The surface covered by this nanobody was a mostly helical face of a SWIM-type domain-containing protein from Brachionus, where hydrophobic side chains lay among polar and charged ones. All structures and effects on binding described here were computed, not measured.

Target sequence: MNISSNISNQLFLKELEANLLEQLKLTYQTDQIINDDLLESLYFIYKSPLLEVLNQIDKYDQQEQQKQPGQPPSEPLVSIVKCDKRFIYQVKGSFNYYLFDKINFCTCSSFKYNVLHKAEYIYCKHMIMIKLLTAMNRVPVREVKENELFELIKHIQ

Starting nanobody: QVQLVESGGGSVQPGGSLRLSCVVSGYTSSVVAVGWFRQVPGKGLEWVSGIIPILGVTYYADSVKGRFTISQDNAKNTVYLQMNSLKPEDTAMYYCAALGDDEDTGEPTAYWGKGTQVTVSS

Here is the predicted structure of the unmutated complex.
Amino acid sequence: MNISSNISNQLFLKELEANLLEQLKLTYQTDQIINDDLLESLYFIYKSPLLEVLNQIDKYDQQEQQKQPGQPPSEPLVSIVKCDKRFIYQVKGSFNYYLFDKINFCTCSSFKYNVLHKAEYIYCKHMIMIKLLTAMNRVPVREVKENELFELIKHIQ
Amino acid sequence: QVQLVESGGGSVQPGGSLRLSCVVSGYTSSVVAVGWFRQVPGKGLEWVSGIIPILGVTYYADSVKGRFTISQDNAKNTVYLQMNSLKPEDTAMYYCAALGDDEDTGEPTAYWGKGTQVTVSS
């Protein structure tokens, strides 16, 4: 029996990732920071795209802290766009990126090249951003009309 | 390379206890997590329990929560699985696994032991 197959490795990685994201959820609720040991463990899975995600979160937080009273908050880094039970993720960037509710596929060039083609990373930065901010409870929901959601879904295809 | 050697399997009656051991050796500085998995012949591999040493976190599959306890002894490079209140459905080949970086490629890789049989039957 060959238990060191790609499927077996993926099973262990998925169980570790799930637990690390749960630890992030629990500790971030309390401390509002991500401790270094947890970051080291997350880096094992996510590798260098994690560093870019963390930099973007830090930059966003610094900009929000520098705002004067009465200034509106910036557009969230990740939001859920929802109508009834249907939704998609919107990820902020130079262009907004949209991902389906199961975040195992992204249309960005890094996902196509570094994940699918080279198999160098498990996830692109957009997928990681969704995962981290969800665990940190920093993904607001925006309710929209059915036609607006439909137009956004057409962008994904 | 990371090497894992399981021991402590055997036959026990329902309600009994066993303690499995997993000695982890080799390129262990990159190991992030150690876990136990089990397999019934003809079925897929099932995750049982894991430990993340740097965080001091242990976690369990729902089917064993409250009955099994994973622990470690860093001085002996050993991870244990204490199995209490054993049931016939716990009968399986038990594998220890470690997640670490592949020494050559740096990619996340799981290393597996050869397994130890646990049989729970009247």

Residues are numbered sequentially along each chain, without an antibody numbering scheme. In the starting complex, the target's Phe12 was surrounded by binder residues Ala33, Phe37, Ala97 and Leu99, and its Phe44 by Val32, Leu99, Asp101 and Pro108. The binder's CDR2 loop reached from the target's Leu16 across to Asp37 and Leu38. Each mutant was made from the best design so far, the incumbent, and compared with it.

For the Ile52Phe mutant, the predicted strength of binding shrank sharply. Ile52, in CDR2, had rested against the target's Leu16, whereas the phenylalanine version could not be placed reliably on the target. An aromatic ring was probably too bulky for this space.

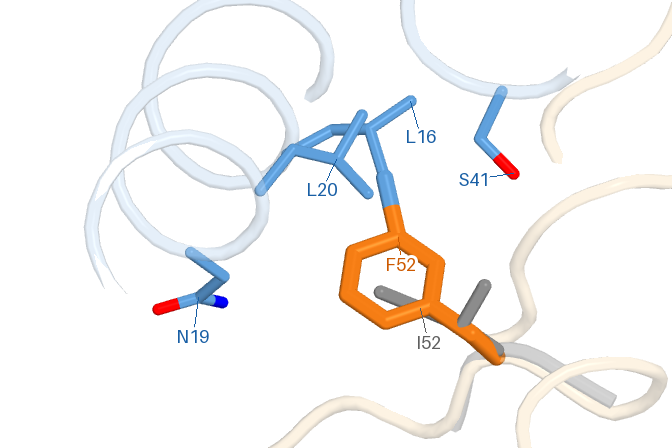
Ile52Phe near the target's Leu16, Asn19, Leu20 and Ser41, with the old side chain gray, the new one orange and target residues blue. These views use one predicted model apiece and draw its polar contacts as dashes; the text counts only contacts that most of the models share.

Introducing Ser30Pro was predicted to raise binding, and this mutant became the incumbent. Ser30, in CDR1, had only grazed the target's Phe44, and proline made no consistent contact, although the binder's Trp112 gained a hydrogen bond to the target's Asn9. Proline restricts the backbone, so it may have helped indirectly by steadying the loop.

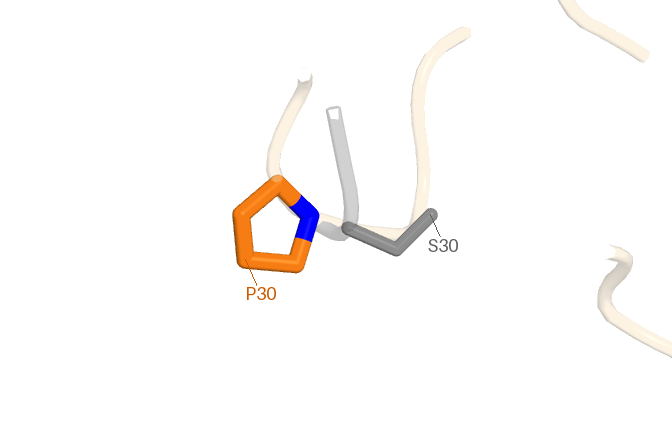
Ser30Pro, with no target residue close enough to be drawn.

For Ile54Pro, the model expected binding to fall. The CDR2 isoleucine had leaned on the target's Asp37, but proline scarcely reached Asp37 or Ser41. Elsewhere, binder Ile52 picked up target Asn19, while binder Gln39 lost target Met1. The compact proline ring seemed to give up useful reach.

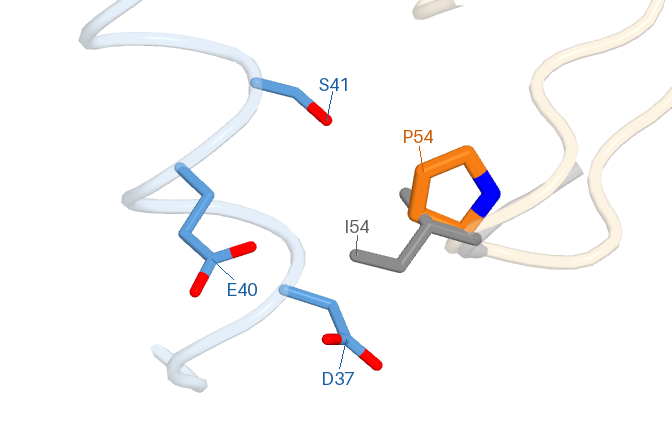
Ile54Pro beside the target's Asp37, Glu40 and Ser41.

With Ala33Trp, computed binding weakened greatly. The small CDR1 alanine had fitted against the target's Phe12 and Leu16, and no dependable complex emerged with tryptophan. A site already in contact through a single methyl group probably had no room for a double ring.

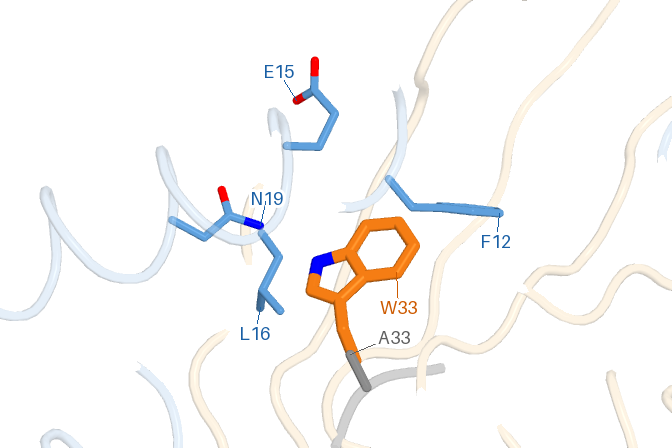
Ala33Trp with the target's Phe12, Glu15, Leu16 and Asn19.

Introducing Ala33Leu + Leu55Val + Ala97His was predicted to lower binding severely, and the binding geometry became uncertain. Ala33 and CDR3's Ala97 had both touched the target's Phe12, while Leu55 in CDR2 had covered its Asp37 and Leu38. Crowding around Phe12 was a plausible cause, but the three substitutions could not be judged separately.

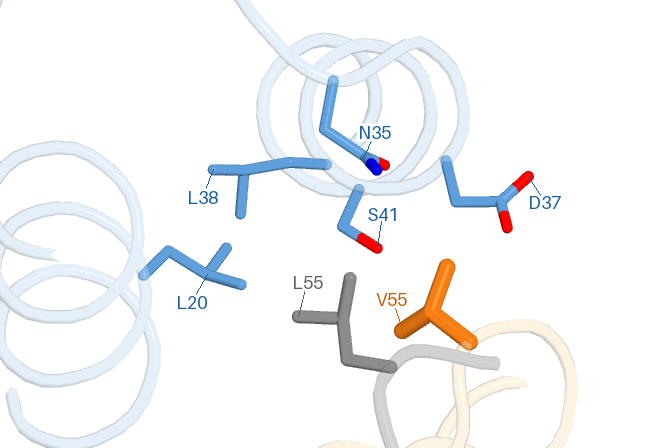
Leu55Val near the target's Leu20, Asp37, Leu38 and Ser41.

For Gly35Asn + Ala97Val + Glu107Phe, the model expected binding to fall steeply and found no convincing arrangement of the two proteins. In the incumbent, Ala97 met the target's Phe12, CDR1's Gly35 just brushed that ring, and CDR3's Glu107 skimmed the target's Glu120. Two small residues beside Phe12 had again been enlarged, though the phenylalanine could also have contributed.

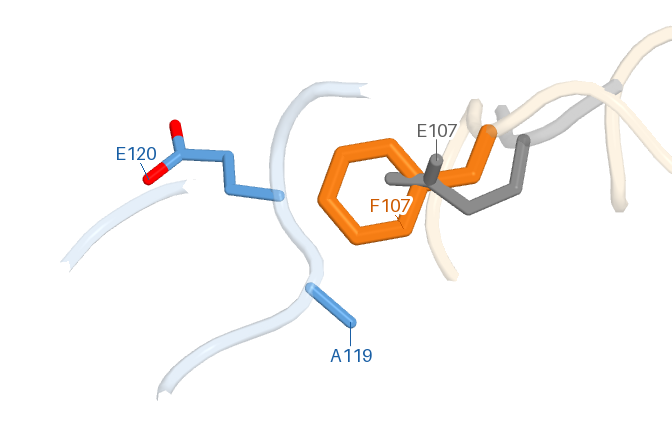
Glu107Phe beside the target's Ala119 and Glu120.

For the Gly35Trp mutant, the predicted strength of binding dropped drastically, leaving no trustworthy contacts to inspect. Glycine's faint contact with the target's Phe12 might have suggested a gap to fill. More likely, the absence of a side chain was what left space for that ring.

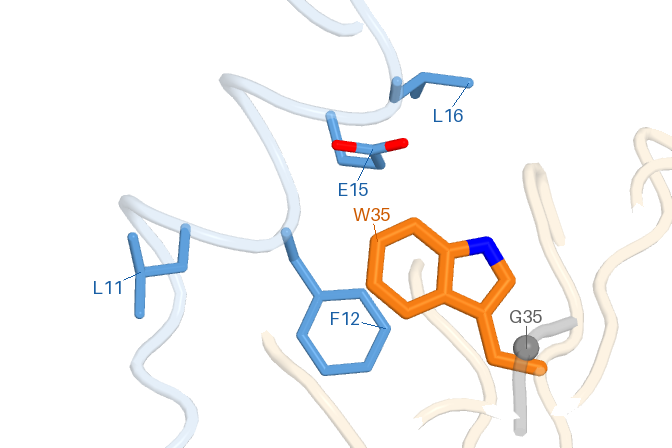
Gly35Trp with the target's Leu11, Phe12, Glu15 and Leu16.

Introducing Val32Phe lowered modelled binding. The CDR1 valine had contacted the target's Phe44, and phenylalanine reached Leu16 and Ser41 as well. However, binder residues Ala33 and Leu99 both lost Leu16, and binder Leu45 lost target Ile3. Despite a new backbone hydrogen bond from binder Ala110 to target Asn9, the ring appeared to win its contacts at its neighbours' expense.

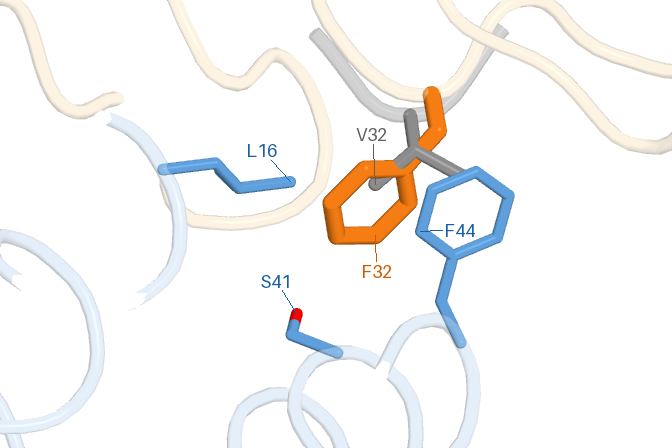
Val32Phe among the target's Leu16, Ser41 and Phe44.

For Leu99Ala, the model expected binding to rise, and the substitution joined Ser30Pro in the incumbent. This CDR3 leucine had touched the target's Phe12, Leu13, Leu16 and Phe44, of which alanine kept only the phenylalanines. Meanwhile, the backbone of binder Gly106 gained a hydrogen bond to target Lys47, and binder Leu45 reached target Ser8. Trimming the side chain may have let the surrounding loop settle more favorably.

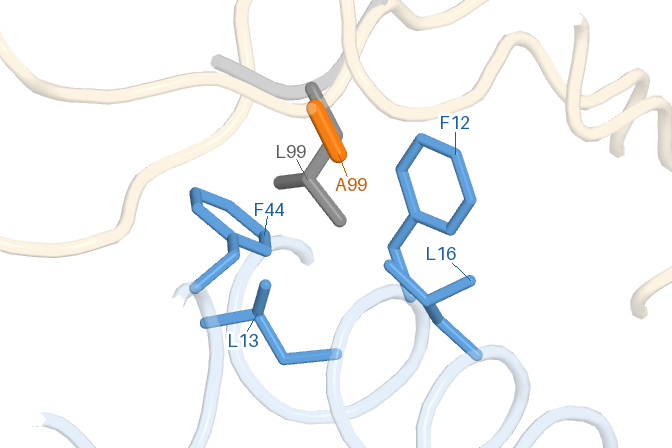
Leu99Ala facing the target's Phe12, Leu13, Leu16 and Phe44.

For the Ile54Lys + Tyr59Lys + Glu107Arg mutant, the predicted strength of binding grew, and all three substitutions were carried forward. In CDR2, Lys54 kept isoleucine's contact with the target's Asp37 and added a salt bridge to Glu40, while Lys59 kept tyrosine's contact with the target's Asn19 and paired with Glu22. In CDR3, where glutamate had hardly met the target's Glu120, Arg107 hydrogen-bonded to the target backbone at Lys118 and Ala119. Binder Ile52 also gained Asn19, and binder Ala33 lost target Phe12. Positive charges plausibly suited these acidic surroundings, although no single substitution could be credited.

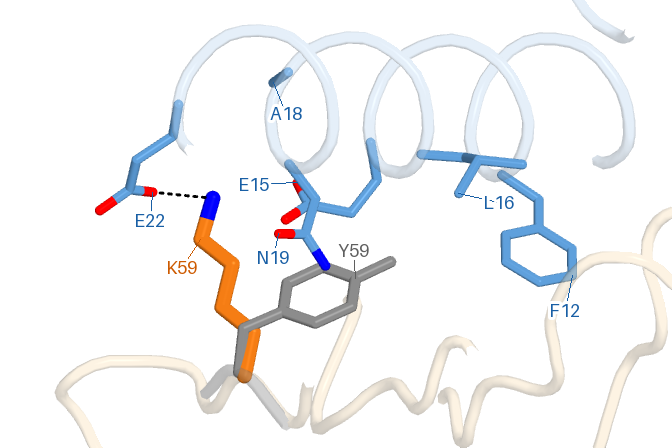
Tyr59Lys near the target's Glu15, Leu16, Asn19 and Glu22.

Introducing Pro108Leu was predicted to lower binding. The CDR3 proline had nestled among the target's Leu13, Phe44, Lys47 and Ile122, and leucine traded the latter two for Ile45. Binder Val32 gained target Ser41, but binder Ala99 lost Phe44. Proline's compact, rigid shape probably helped hold the loop against this patch.

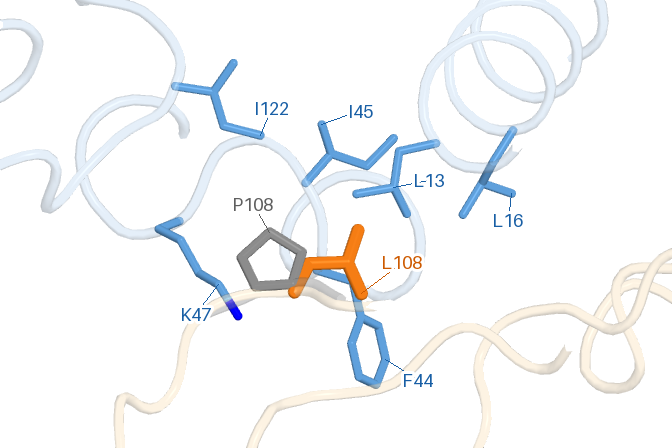
Pro108Leu among the target's Leu13, Phe44, Ile45, Lys47 and Ile122.

For Val32Leu + Pro108Leu + Ala110Ile, the model expected binding to fall. Leu32 added the target's Leu16 and Ser41 to valine's contact with Phe44, and CDR3's Ile110 touched the target's Asn9 and Phe12, as alanine had. Leu108, however, lost all of proline's partners and met only target Ile45, while binder Ala99 again lost Phe44. The extra bulk at positions 32 and 110 apparently did not compensate for removing the proline.

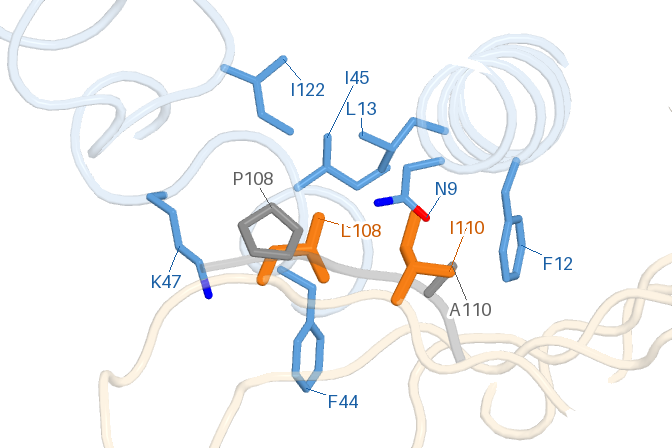
Pro108Leu and Ala110Ile with the target's Asn9, Phe12, Leu13, Phe44 and Ile45.

With Lys54Tyr + Ala97Met + Gly106Trp, computed binding shrank dramatically, and the nanobody had no well-defined position on the target. The mutant removed the charge that had paired with target Glu40, enlarged the alanine beside target Phe12, and replaced the CDR3 glycine whose backbone had bonded to target Lys47. Any of these could have been costly.

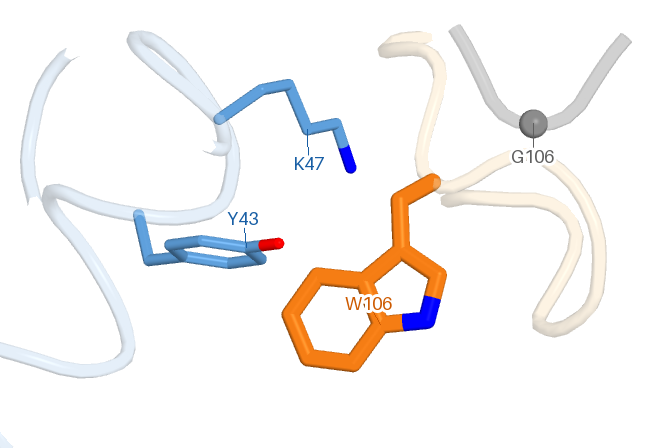
Gly106Trp, laid onto the incumbent's pose, near the target's Tyr43 and Lys47.

Introducing Ile52Gln reduced predicted binding. Isoleucine had lain against the target's Leu16, Asn19 and Leu20, whereas glutamine kept only Leu16 and formed a hydrogen bond to Gln23. That bond seemingly did not repay the lost hydrophobic contact. Together with Ile52Phe, this suggested a site suited to a medium-sized aliphatic side chain.

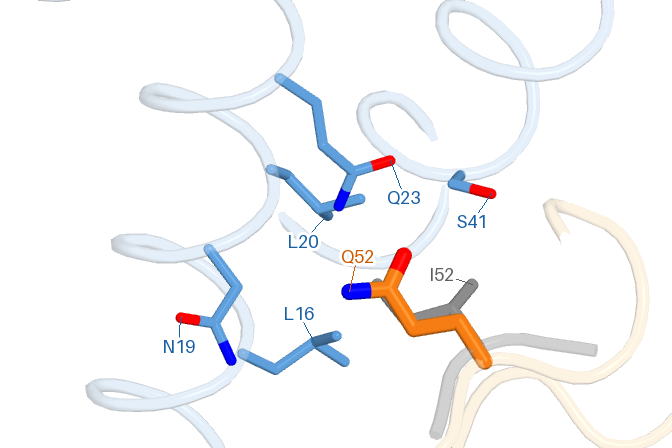
Ile52Gln beside the target's Leu16, Asn19, Leu20 and Gln23.

For Ala33Pro + Leu55Phe + Gly100Pro, the model expected binding to fall a long way and produced no reliable complex. Ala33 had contacted the target's Leu16, Leu55 its Asp37 and Leu38, and CDR3's Gly100, very lightly, its Phe44. The prolines may have distorted their loops, or the ring may have fitted poorly, but the effects could not be untangled.

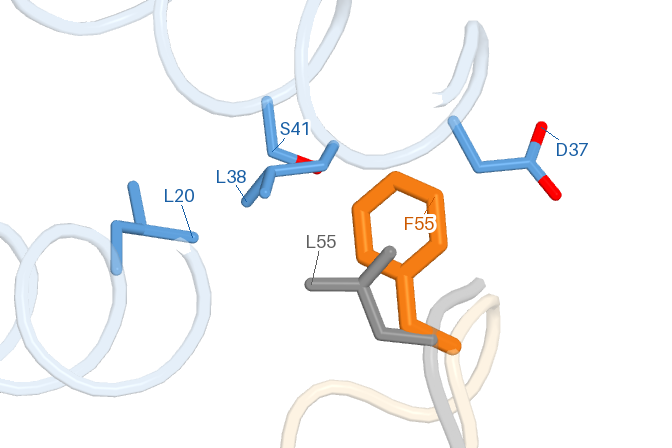
Leu55Phe, superimposed on the incumbent's pose, near the target's Leu20, Asp37, Leu38 and Ser41.

For the Gly35Asp mutant, the predicted strength of binding plunged, and its placement on the target was unresolved. Aspartate would have put both bulk and charge where glycine had just reached the target's hydrophobic Phe12. Since uncharged tryptophan had also fared badly, lack of space was the simplest shared explanation.

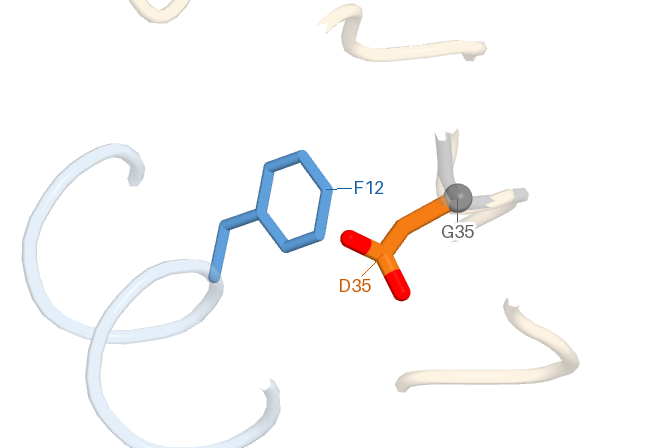
Gly35Asp, laid onto the incumbent's pose, beside the target's Phe12.

Introducing Ala98Met was predicted to leave binding essentially intact, and the incumbent was retained. Both residues made only glancing contact with the target's Phe12. This CDR3 side chain probably pointed away from the interface, which would explain why extra size made little difference.

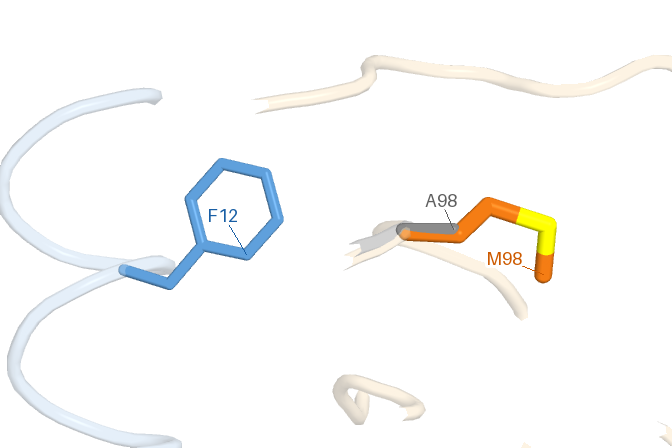
Ala98Met near the target's Phe12.

For Arg107Lys, the model expected binding to hold about level, so arginine stayed. Arginine had hydrogen-bonded to the target backbone at Lys118 and Ala119, while lysine kept the Ala119 bond and lay against Glu120. Either long, positively charged side chain seemed to suit this target loop.

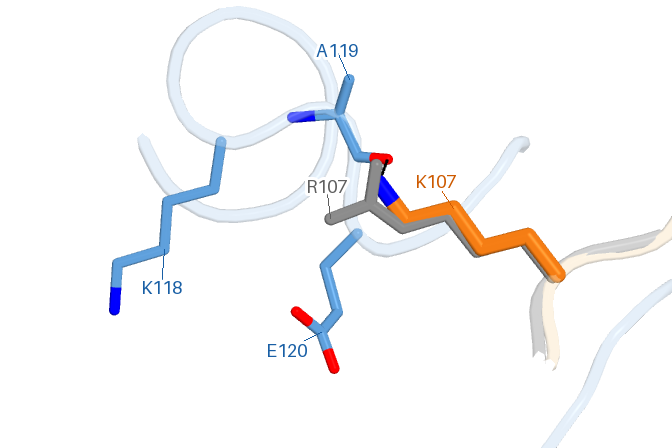
Arg107Lys beside the target's Lys118, Ala119 and Glu120.

The best design overall carried Ser30Pro + Ile54Lys + Tyr59Lys + Leu99Ala + Glu107Arg. It was predicted to bind far better than the starting nanobody, through a confidently modelled interface.

Final nanobody: QVQLVESGGGSVQPGGSLRLSCVVSGYTSPVVAVGWFRQVPGKGLEWVSGIIPKLGVTKYADSVKGRFTISQDNAKNTVYLQMNSLKPEDTAMYYCAAAGDDEDTGRPTAYWGKGTQVTVSS

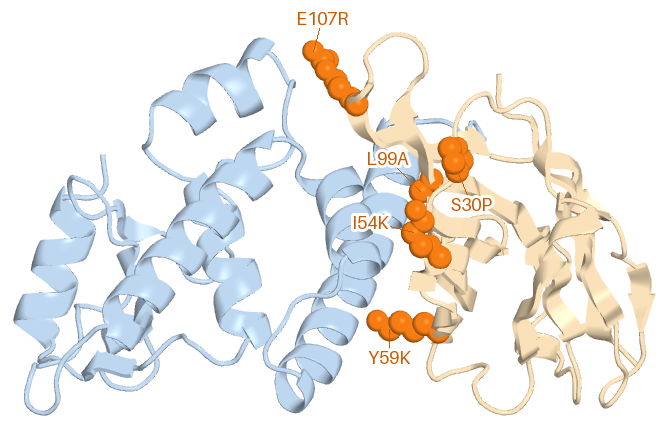
The whole final complex, with the target pale blue, the binder pale orange and the side chains that differ from the start as orange spheres.

Against this target, the predictions favored a closely fitted hydrophobic center over its Phe12, Leu16 and Phe44. On the binder, that meant small residues at Ala33, Gly35 and Ala99, and probably at Ala97, which was changed only in combination. Around them, the preferred side chains were aliphatic Val32 and Ile52 and compact Pro108, with a proline just off the interface at position 30. Framework residues Phe37, Leu45, Trp47, Tyr95 and Trp112 covered the target's N-terminal region, though they were never varied.

At the rim, the predictions favored complementary charge and hydrogen bonding. Lysines at binder positions 54 and 59 faced the target's Glu40 and Glu22, and arginine or lysine at 107 met the target backbone around Ala119, a pattern that was introduced as a set. Binder Asp101 and the Gly106 backbone held the target's Lys47. The changes to avoid, as modelled, were added bulk at binder positions 33 and 35, an aromatic ring at 32 or 52, a polar residue at 52, proline at 54, and leucine in place of Pro108.